Mutations in a nanobody designed against FliW

The target is FliW, a flagellar assembly protein from Virgibacillus, and the sequence used may be a single domain of it. Its binding site consists mostly of loops, with small contributions from a strand and a helix. All structures and outcomes described here are computed predictions, and none has been measured.

Target sequence: MEVETKYFGKLSVDNEKVIHFPHGIPGFLDEKQFVLLDLPGNPVFQVLQSVHTRTIAFVVTNPYHFYEGYEFELDDSILNQLQLKEKQDIVIYSIVTLQNKLADSTLNLRAPIIVSAKNRLAKQYIIDDGNHPVKAPLKNVKTDNGKGV

Starting nanobody: QVQLVESGGGLVQAGGSLRLSCAASRRTDGIYQMAWFRQAPGKEREFVAKIIFVFDTPTYGDSVKGRFTISRDKGKNTVYLQMDSLKPEDTAVYYCAAGKELSFITSPEEFDYWGQGTQVTVSS

Modelled complex:
């Protein structure tokens, strides 16, 4: 399929790569289909691009690249919505706000995007405690392979 | 409100080298990328190279890969184009451009500010 993208222009994307957000994303409830696009030469970051709306795209990253101790609880409602039987079947992304310097850029640790790679289902989950900042600094911290559960 | 000032153009023999500079008038947090384009007489403006500031990542046009190097001086808000192994086909007016948004698209429409250009002439 062809997708108009915010950062790369028109791209041909495999239909099998489409990730469905059954409830959209907060602030974008009608946007239910996205694809993950790689950034050339920047494997730490990807772009979550709306299939339908060129200007709706989010720079995302694996938060464990920057915060190896990142943890939060998932309730059973979210697991059921994503058709997940085991928590180890998830992939976690944080939305990044890039400035023109990495030192000024932040990631949102309070509202991760939870993806079931097997089912190609996703949801932005808002963590209900005050220990997860919305604007956490991007630090050049080596991460281990921690899980978000 | 950003003004771009190019320098370093001139006449050079084929196989020679030249270094272009582009200085932005202000260190504003509103500039996310800078680029070089060129235009030869009777031709459309061609993408040469760009650098995306947040990643410090260069991108090159196919015709200049391996011969040209874009770099920047983060302290001076200045971008350079080192041009090596110059050919007569590189003869053009070289324009500096700057963009207010991050983009990997290399068309001129992605850039908001333009310099006046500097002539590079490569003789046989």
């Amino acid at each position: 399929m062809e997708v108009e993208t915010k950062y790369f222009g028109k791209l041909s994307v495999d239909n099998e790569k489409v990730i469905h957000f059954p409830h959209g994303i907060p602030g974008f409830l009608d946007e239910k289909q996205f694809v993950l696009l790689d950034l050339p030469g920047n494997p730490v970051f990807q772009v979550l691009q709306s299939v339908h709306t060129r200007t709706i795209a989010f720079v995302v990253t694996n938060p464990y690249h920057f915060y190896e101790g990142y943890e939060f609880e998932l309730d059973d409602s979210i697991l059921n919505q994503l058709q997940l039987k085991e928590k180890q079947d998830i992939v976690i992304y944080s939305i990044v706000t890039l400035q023109n310097k990495l030192a000024d850029s932040t990631l949102n640790l309070r509202a991760p995007i939870i993806v079931s790679a097997k089912n190609r289902l996703a949801k932005q989950y808002i963590i209900d405690d005050g220990n997860h900042p919305v604007k956490a600094p991007l630090k050049n911290v080596k991460t281990d392979n921690g899980k978000g559960v | 409100q950003v003004q771009l000032v190019e320098s370093g153009g001139g006449l050079v023999q084929a196989g020679g080298s030249l270094r272009l500079s582009c200085a932005a008038s202000r260190r504003t947090d509103g500039i996310y990328q800078m680029a070089w384009f060129r235009q030869a007489p009777g031709k459309e403006r061609e993408f040469v190279a760009k650098i995306i500031f947040v990643f410090d990542t260069p991108t090159y046009g196919d015709s200049v890969k391996g011969r040209f190097t874009i770099s920047r001086d983060k302290g001076k808000n200045t971008v350079y184009l080192q041009m090596d192994s110059l050919k007569p086909e590189d003869t053009a007016v070289y324009y500096c451009a700057a963009g207010k948004e991050l983009s990997f698209i290399t068309s001129p429409e992605e850039f908001d500010y333009w310099g006046q250009g500097t002539q590079v002439t490569v003789s046989s």

Numbering runs sequentially along each chain, without an antibody scheme, and every mutation is in the binder. At the start, binder CDR1 residues D29, I31 and Y32 meet target Q99 and N100. In CDR2, F53 and V54 lie against the target's L98 to L102 stretch, and F55 contacts target L39, N42, F45 and L98. In CDR3, L102, F104 and I105 share target Y7 and its neighbours.

The first trial introduces D29->S, F53->R, S103->A and F104->L, and the binder's predicted interaction with the target is far weaker than at the start. Binder D29 and F53 originally contact target N100, S103 grazes Y7, and F104 packs against Y7, F8, L39 and P40. The variant has no reliable pose. Losing the F104 ring is a plausible cause, but the four mutations cannot be separated.

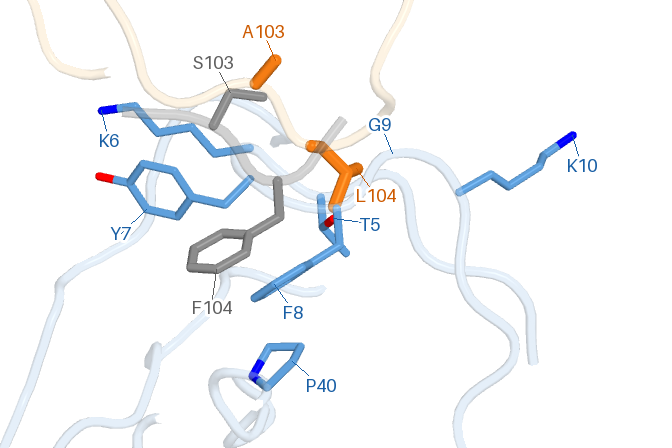
F104->L and S103->A overlaid on the earlier pose near target Y7, F8 and P40, with old side chains gray, new ones orange and target residues blue. The close-ups each come from a single predicted structure, whose polar contacts are dashed; the text counts only contacts that most of the models share.

F104->T is evaluated alone, and the result is predicted to bind far more loosely than the starting design. Again the binder cannot be placed with confidence. Besides its packing, F104 forms a backbone hydrogen bond with target Y7. Threonine could still make that bond, so the likelier problem is that a small, polar side chain cannot cover this hydrophobic patch.

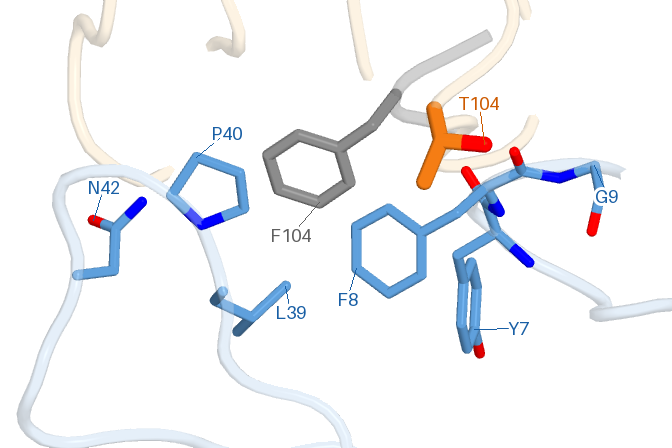
F104->T overlaid on the earlier pose, with target Y7, F8, L39 and P40.

With Y32->W in CDR1, predicted affinity increases over the starting design. The tyrosine hydrogen-bonds to target Q99 and packs against Q99 and N100. Tryptophan gives up the bond, keeps the packing and also reaches L98, suggesting that a broader ring suits this loop. The gain comes even though binder F53 leaves target N100 and V54 loses both its Q99 packing and its backbone bond to N100. W32 is carried forward.

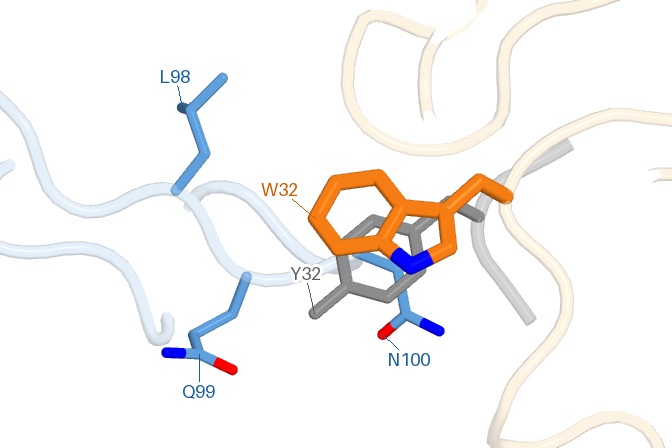
Y32->W beside target L98, Q99 and N100.

Carrying Q33->N in CDR1 and I52->V, D56->E and P58->I in CDR2, the binder forms a stronger modelled interaction than the best design so far. None of these positions steadily touches the target before or after, while binder F55 loses target N42 and F104 loses P40. The contacts do not explain the gain, although an effect on loop shape is conceivable. All four mutations are retained, with no way to credit any one.

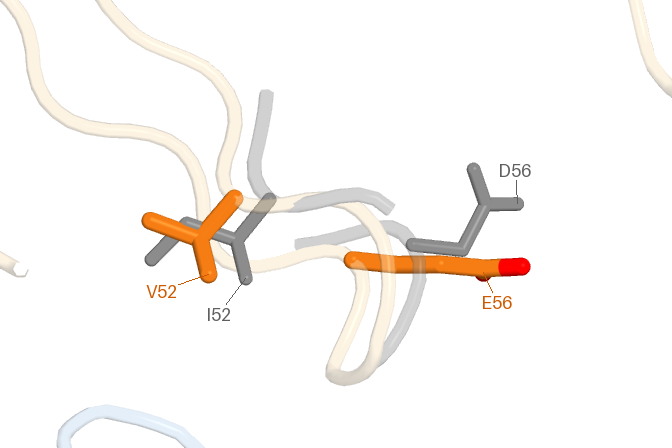
D56->E and I52->V, with no target residue near enough to draw.

The next trial evaluates D29->Y, L102->I, S103->T and I105->W, giving a far looser predicted binder than the best design so far. No dependable pose remains. Beforehand, binder D29 makes a backbone hydrogen bond to target N100, L102 and S103 meet Y7, and I105 lies across Y7, F8 and G9. Added branching and bulk in CDR3 may spoil that fit, though the CDR1 change could also contribute.

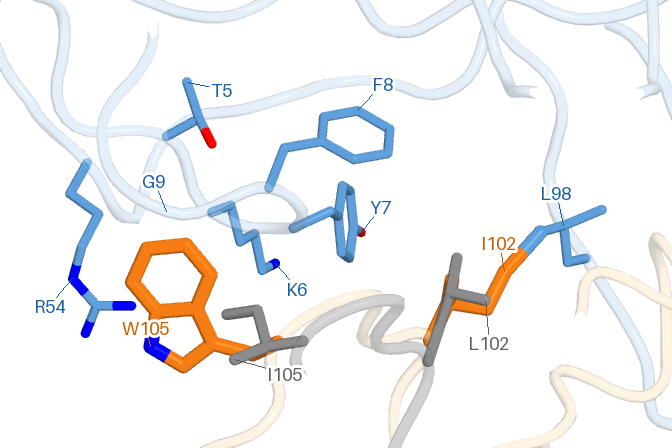
I105->W and L102->I, with target Y7, F8, G9 and L98.

With G30->A, T57->I, S103->W and F104->W, computed affinity falls far below that of the best design so far. Binder G30, T57 and S103 previously only brush target N100, P40 and Y7, respectively, while F104 is closely packed. The new complex is too uncertain to assign contacts. Adjacent tryptophans may be too bulky here, but neither is tested alone.

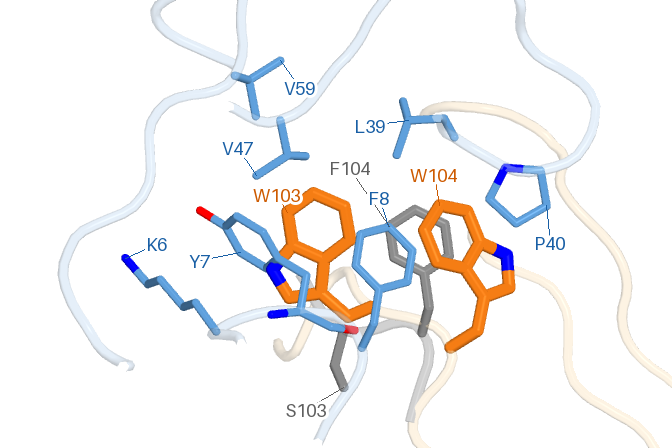
F104->W and S103->W overlaid on the earlier pose, with target Y7, F8, L39 and P40.

Carrying G30->P, W32->Y, F55->L and F104->Y, the binder is expected to interact far more weakly than the best design so far. It has no convincing pose. The set reverses the favourable change at position 32 and removes the F55 ring from target L39, F45 and L98. It also adds a hydroxyl to F104 and stiffens CDR1 with proline, so several causes are possible.

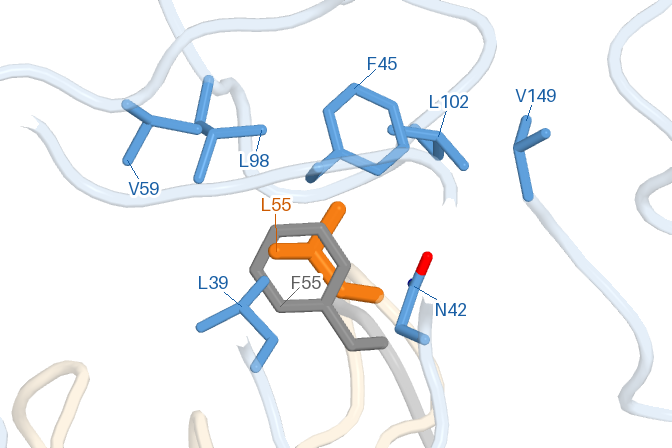
F55->L among target L39, F45, L98 and L102.

K100->L in CDR3 is evaluated next, and the binder is predicted to be about as tight as the best design so far. Neither side chain makes steady contact with the target, which probably explains why exchanging a charge for a hydrophobic group matters so little. The mutation is not kept.

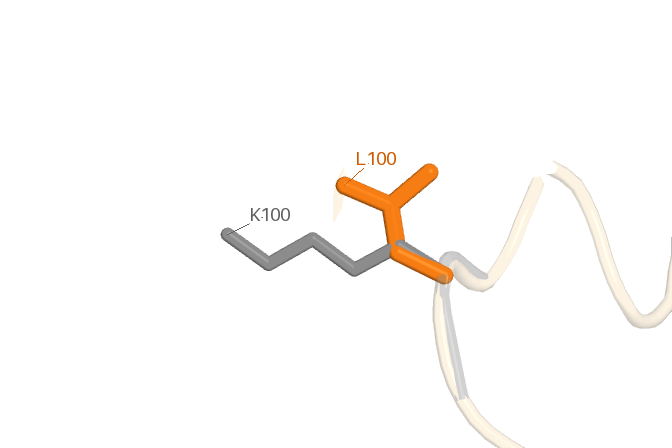
K100->L, with no target residue close by.

With I31->N in CDR1, predicted affinity decreases relative to the best design so far. The backbone hydrogen bond from binder I31 to target N100 disappears, and W32 loses its packing against L98, Q99 and N100. A new backbone bond from binder G30 to N100 and new contacts from T57 and F104 to target P40 do not compensate. The hydrophobic isoleucine may help hold CDR1 in a shape that presents W32.

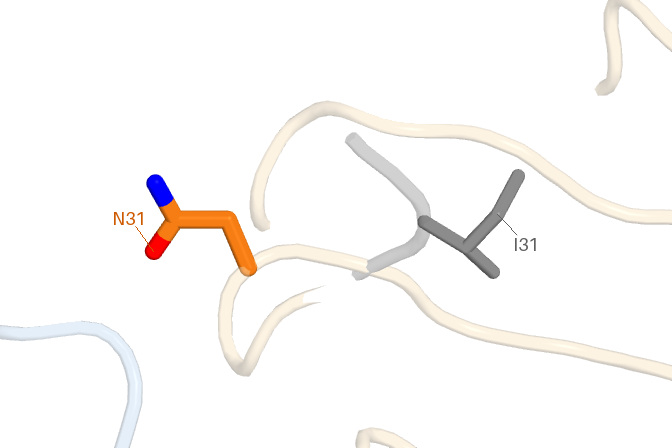
I31->N, with the old binder overlaid on the new pose and no target residue within drawing range.

Carrying T57->A in CDR2, the binder has a far weaker computed interaction than the best design so far. Both residues merely graze target P40, yet the pose shifts, binder I31 loses its bond to target N100, and W32 loses Q99 and N100. Threonine may therefore support the binding geometry indirectly, a role its sparse contacts would not reveal.

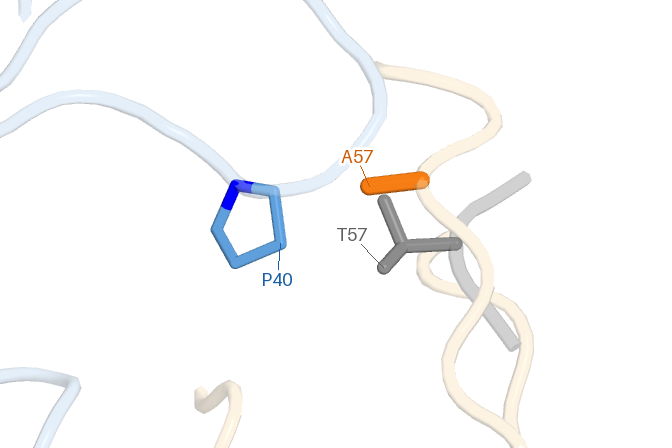
T57->A beside target P40.

The combination G30->S, T57->I, I105->L and S107->T gives a looser predicted binder than the best design so far. Binder I57 now packs against target L39 and P40, whereas L105 keeps F8 and G9 but loses Y7. Position 30 still only brushes target N100, and position 107 has no steady contact. Reduced coverage of Y7 may outweigh the added CDR2 packing, although no mutation is isolated.

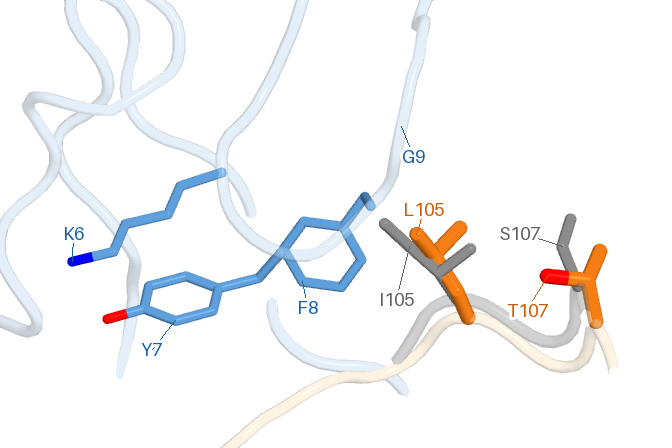
I105->L and S107->T, with target K6, Y7, F8 and G9.

With D29->W, G30->A, S103->K and F104->Y, modelled affinity drops far below that of the best design so far. Binder W29 preserves the backbone bond to target N100, A30 grazes that residue, and F55 regains N42. Y104 keeps its backbone bond to target Y7 and picks up P40, but no longer packs against Y7. That loss may be costly, as may placing binder K103 near the similarly charged target K6.

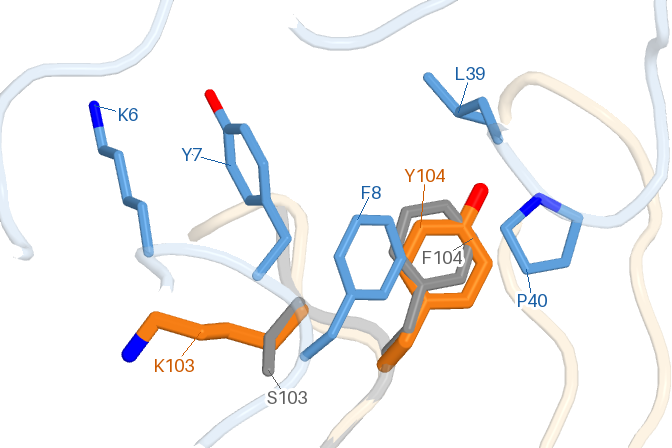
F104->Y and S103->K, with target K6, Y7, F8, L39 and P40.

Carrying L102->N in CDR3, the binder is predicted to interact far more weakly than the best design so far. Asparagine still lies against target Y7. Elsewhere, binder V54 loses target N100, while T57 gains packing and a hydrogen bond to the backbone of P40. A polar amide is probably a poor substitute for leucine against an aromatic ring, even when the contact persists.

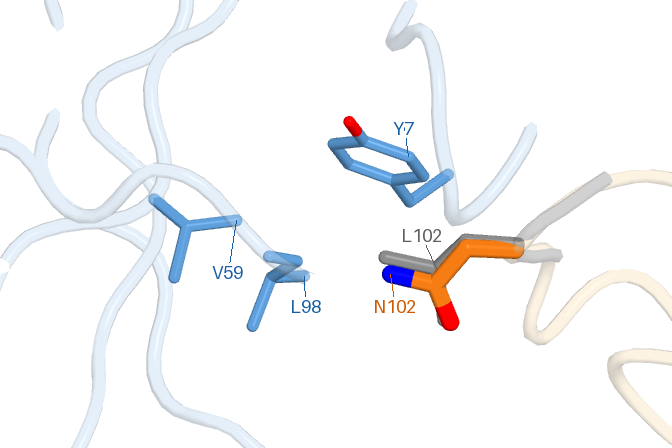
L102->N, with target Y7, V59 and L98.

V54->L, F55->Y, L102->P and I105->L are evaluated together, and the result is a far looser predicted binder than the best design so far. No trustworthy pose emerges. All four positions previously pack against the target: V54 against N100 and L102, F55 against L39, F45 and L98, and the CDR3 pair around Y7. Extra bulk, a hydroxyl in a hydrophobic patch or a proline-constrained backbone could each disturb the fit.

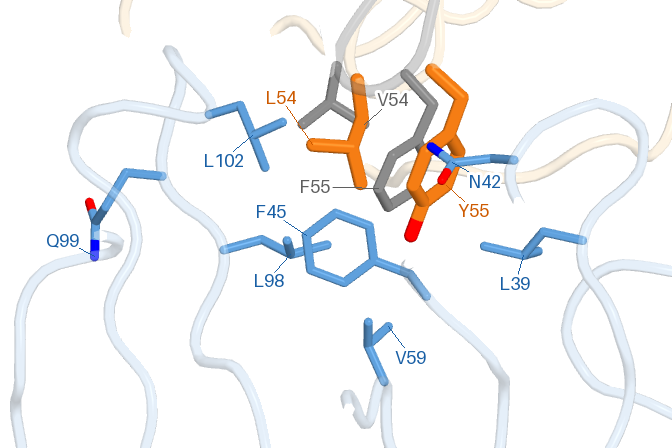
F55->Y and V54->L, with target L39, F45, L98 and L102.

With F53->N in CDR2, predicted affinity roughly matches that of the best design so far. Binder F53 no longer has a steady target contact at this stage, and asparagine makes none either, so the ring appears dispensable. Binder T57 and F104 gain packing against target P40 without a clear benefit. The mutation is not kept.

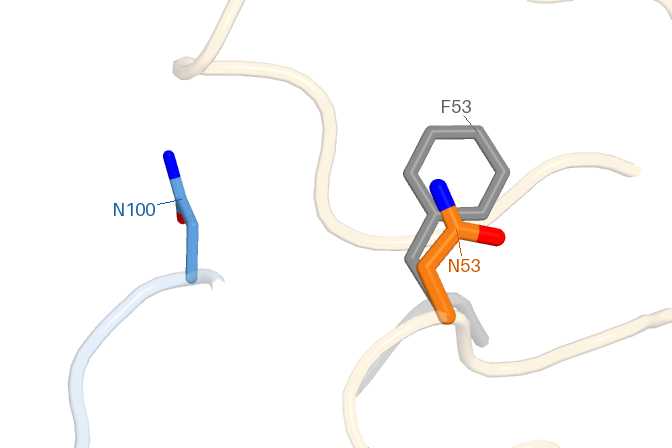
F53->N near target N100.

The best design overall comes from the fourth trial and carries Y32->W, Q33->N, I52->V, D56->E and P58->I. It is predicted to bind far better than the start, with moderate confidence in the modelled interface.

Final nanobody: QVQLVESGGGLVQAGGSLRLSCAASRRTDGIWNMAWFRQAPGKEREFVAKIVFVFETITYGDSVKGRFTISRDKGKNTVYLQMDSLKPEDTAVYYCAAGKELSFITSPEEFDYWGQGTQVTVSS

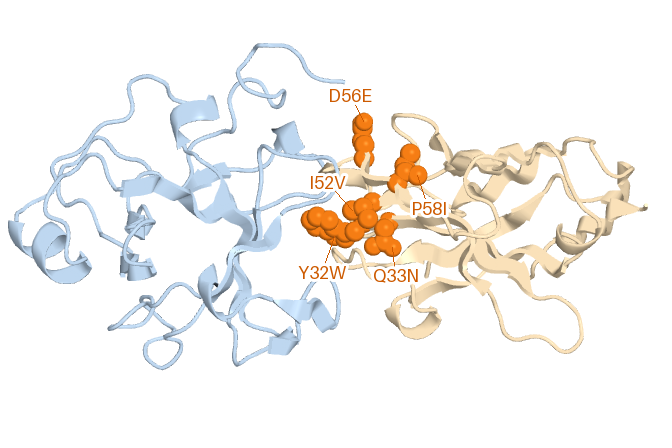
The final complex, with the target pale blue, the binder pale orange and side chains that differ from the start as orange spheres.

The predictions favor hydrophobic side chains fitted to the target's loops. Against target L98 to N100, they prefer tryptophan to tyrosine at binder position 32, with I31 alongside and backbone bonds from positions 29 and 31 to N100. Against target Y7 and its neighbours, they favor an aromatic F104 flanked by aliphatic L102 and I105. Binder V54 meets target N100 and L102, and F55 covers L39, F45 and L98, although V54, F55 and I105 are changed only in combinations. Binder R27 sits near the like-charged target K101, an untested possible liability.

The clearest changes to avoid are small polar replacements at binder positions 31, 102 and 104, and alanine in place of T57. Positions 53 and 100 tolerate the single replacements tried. Extra contact with target P40 brings no evident predicted gain, and every set that alters several interface residues at once fares worse.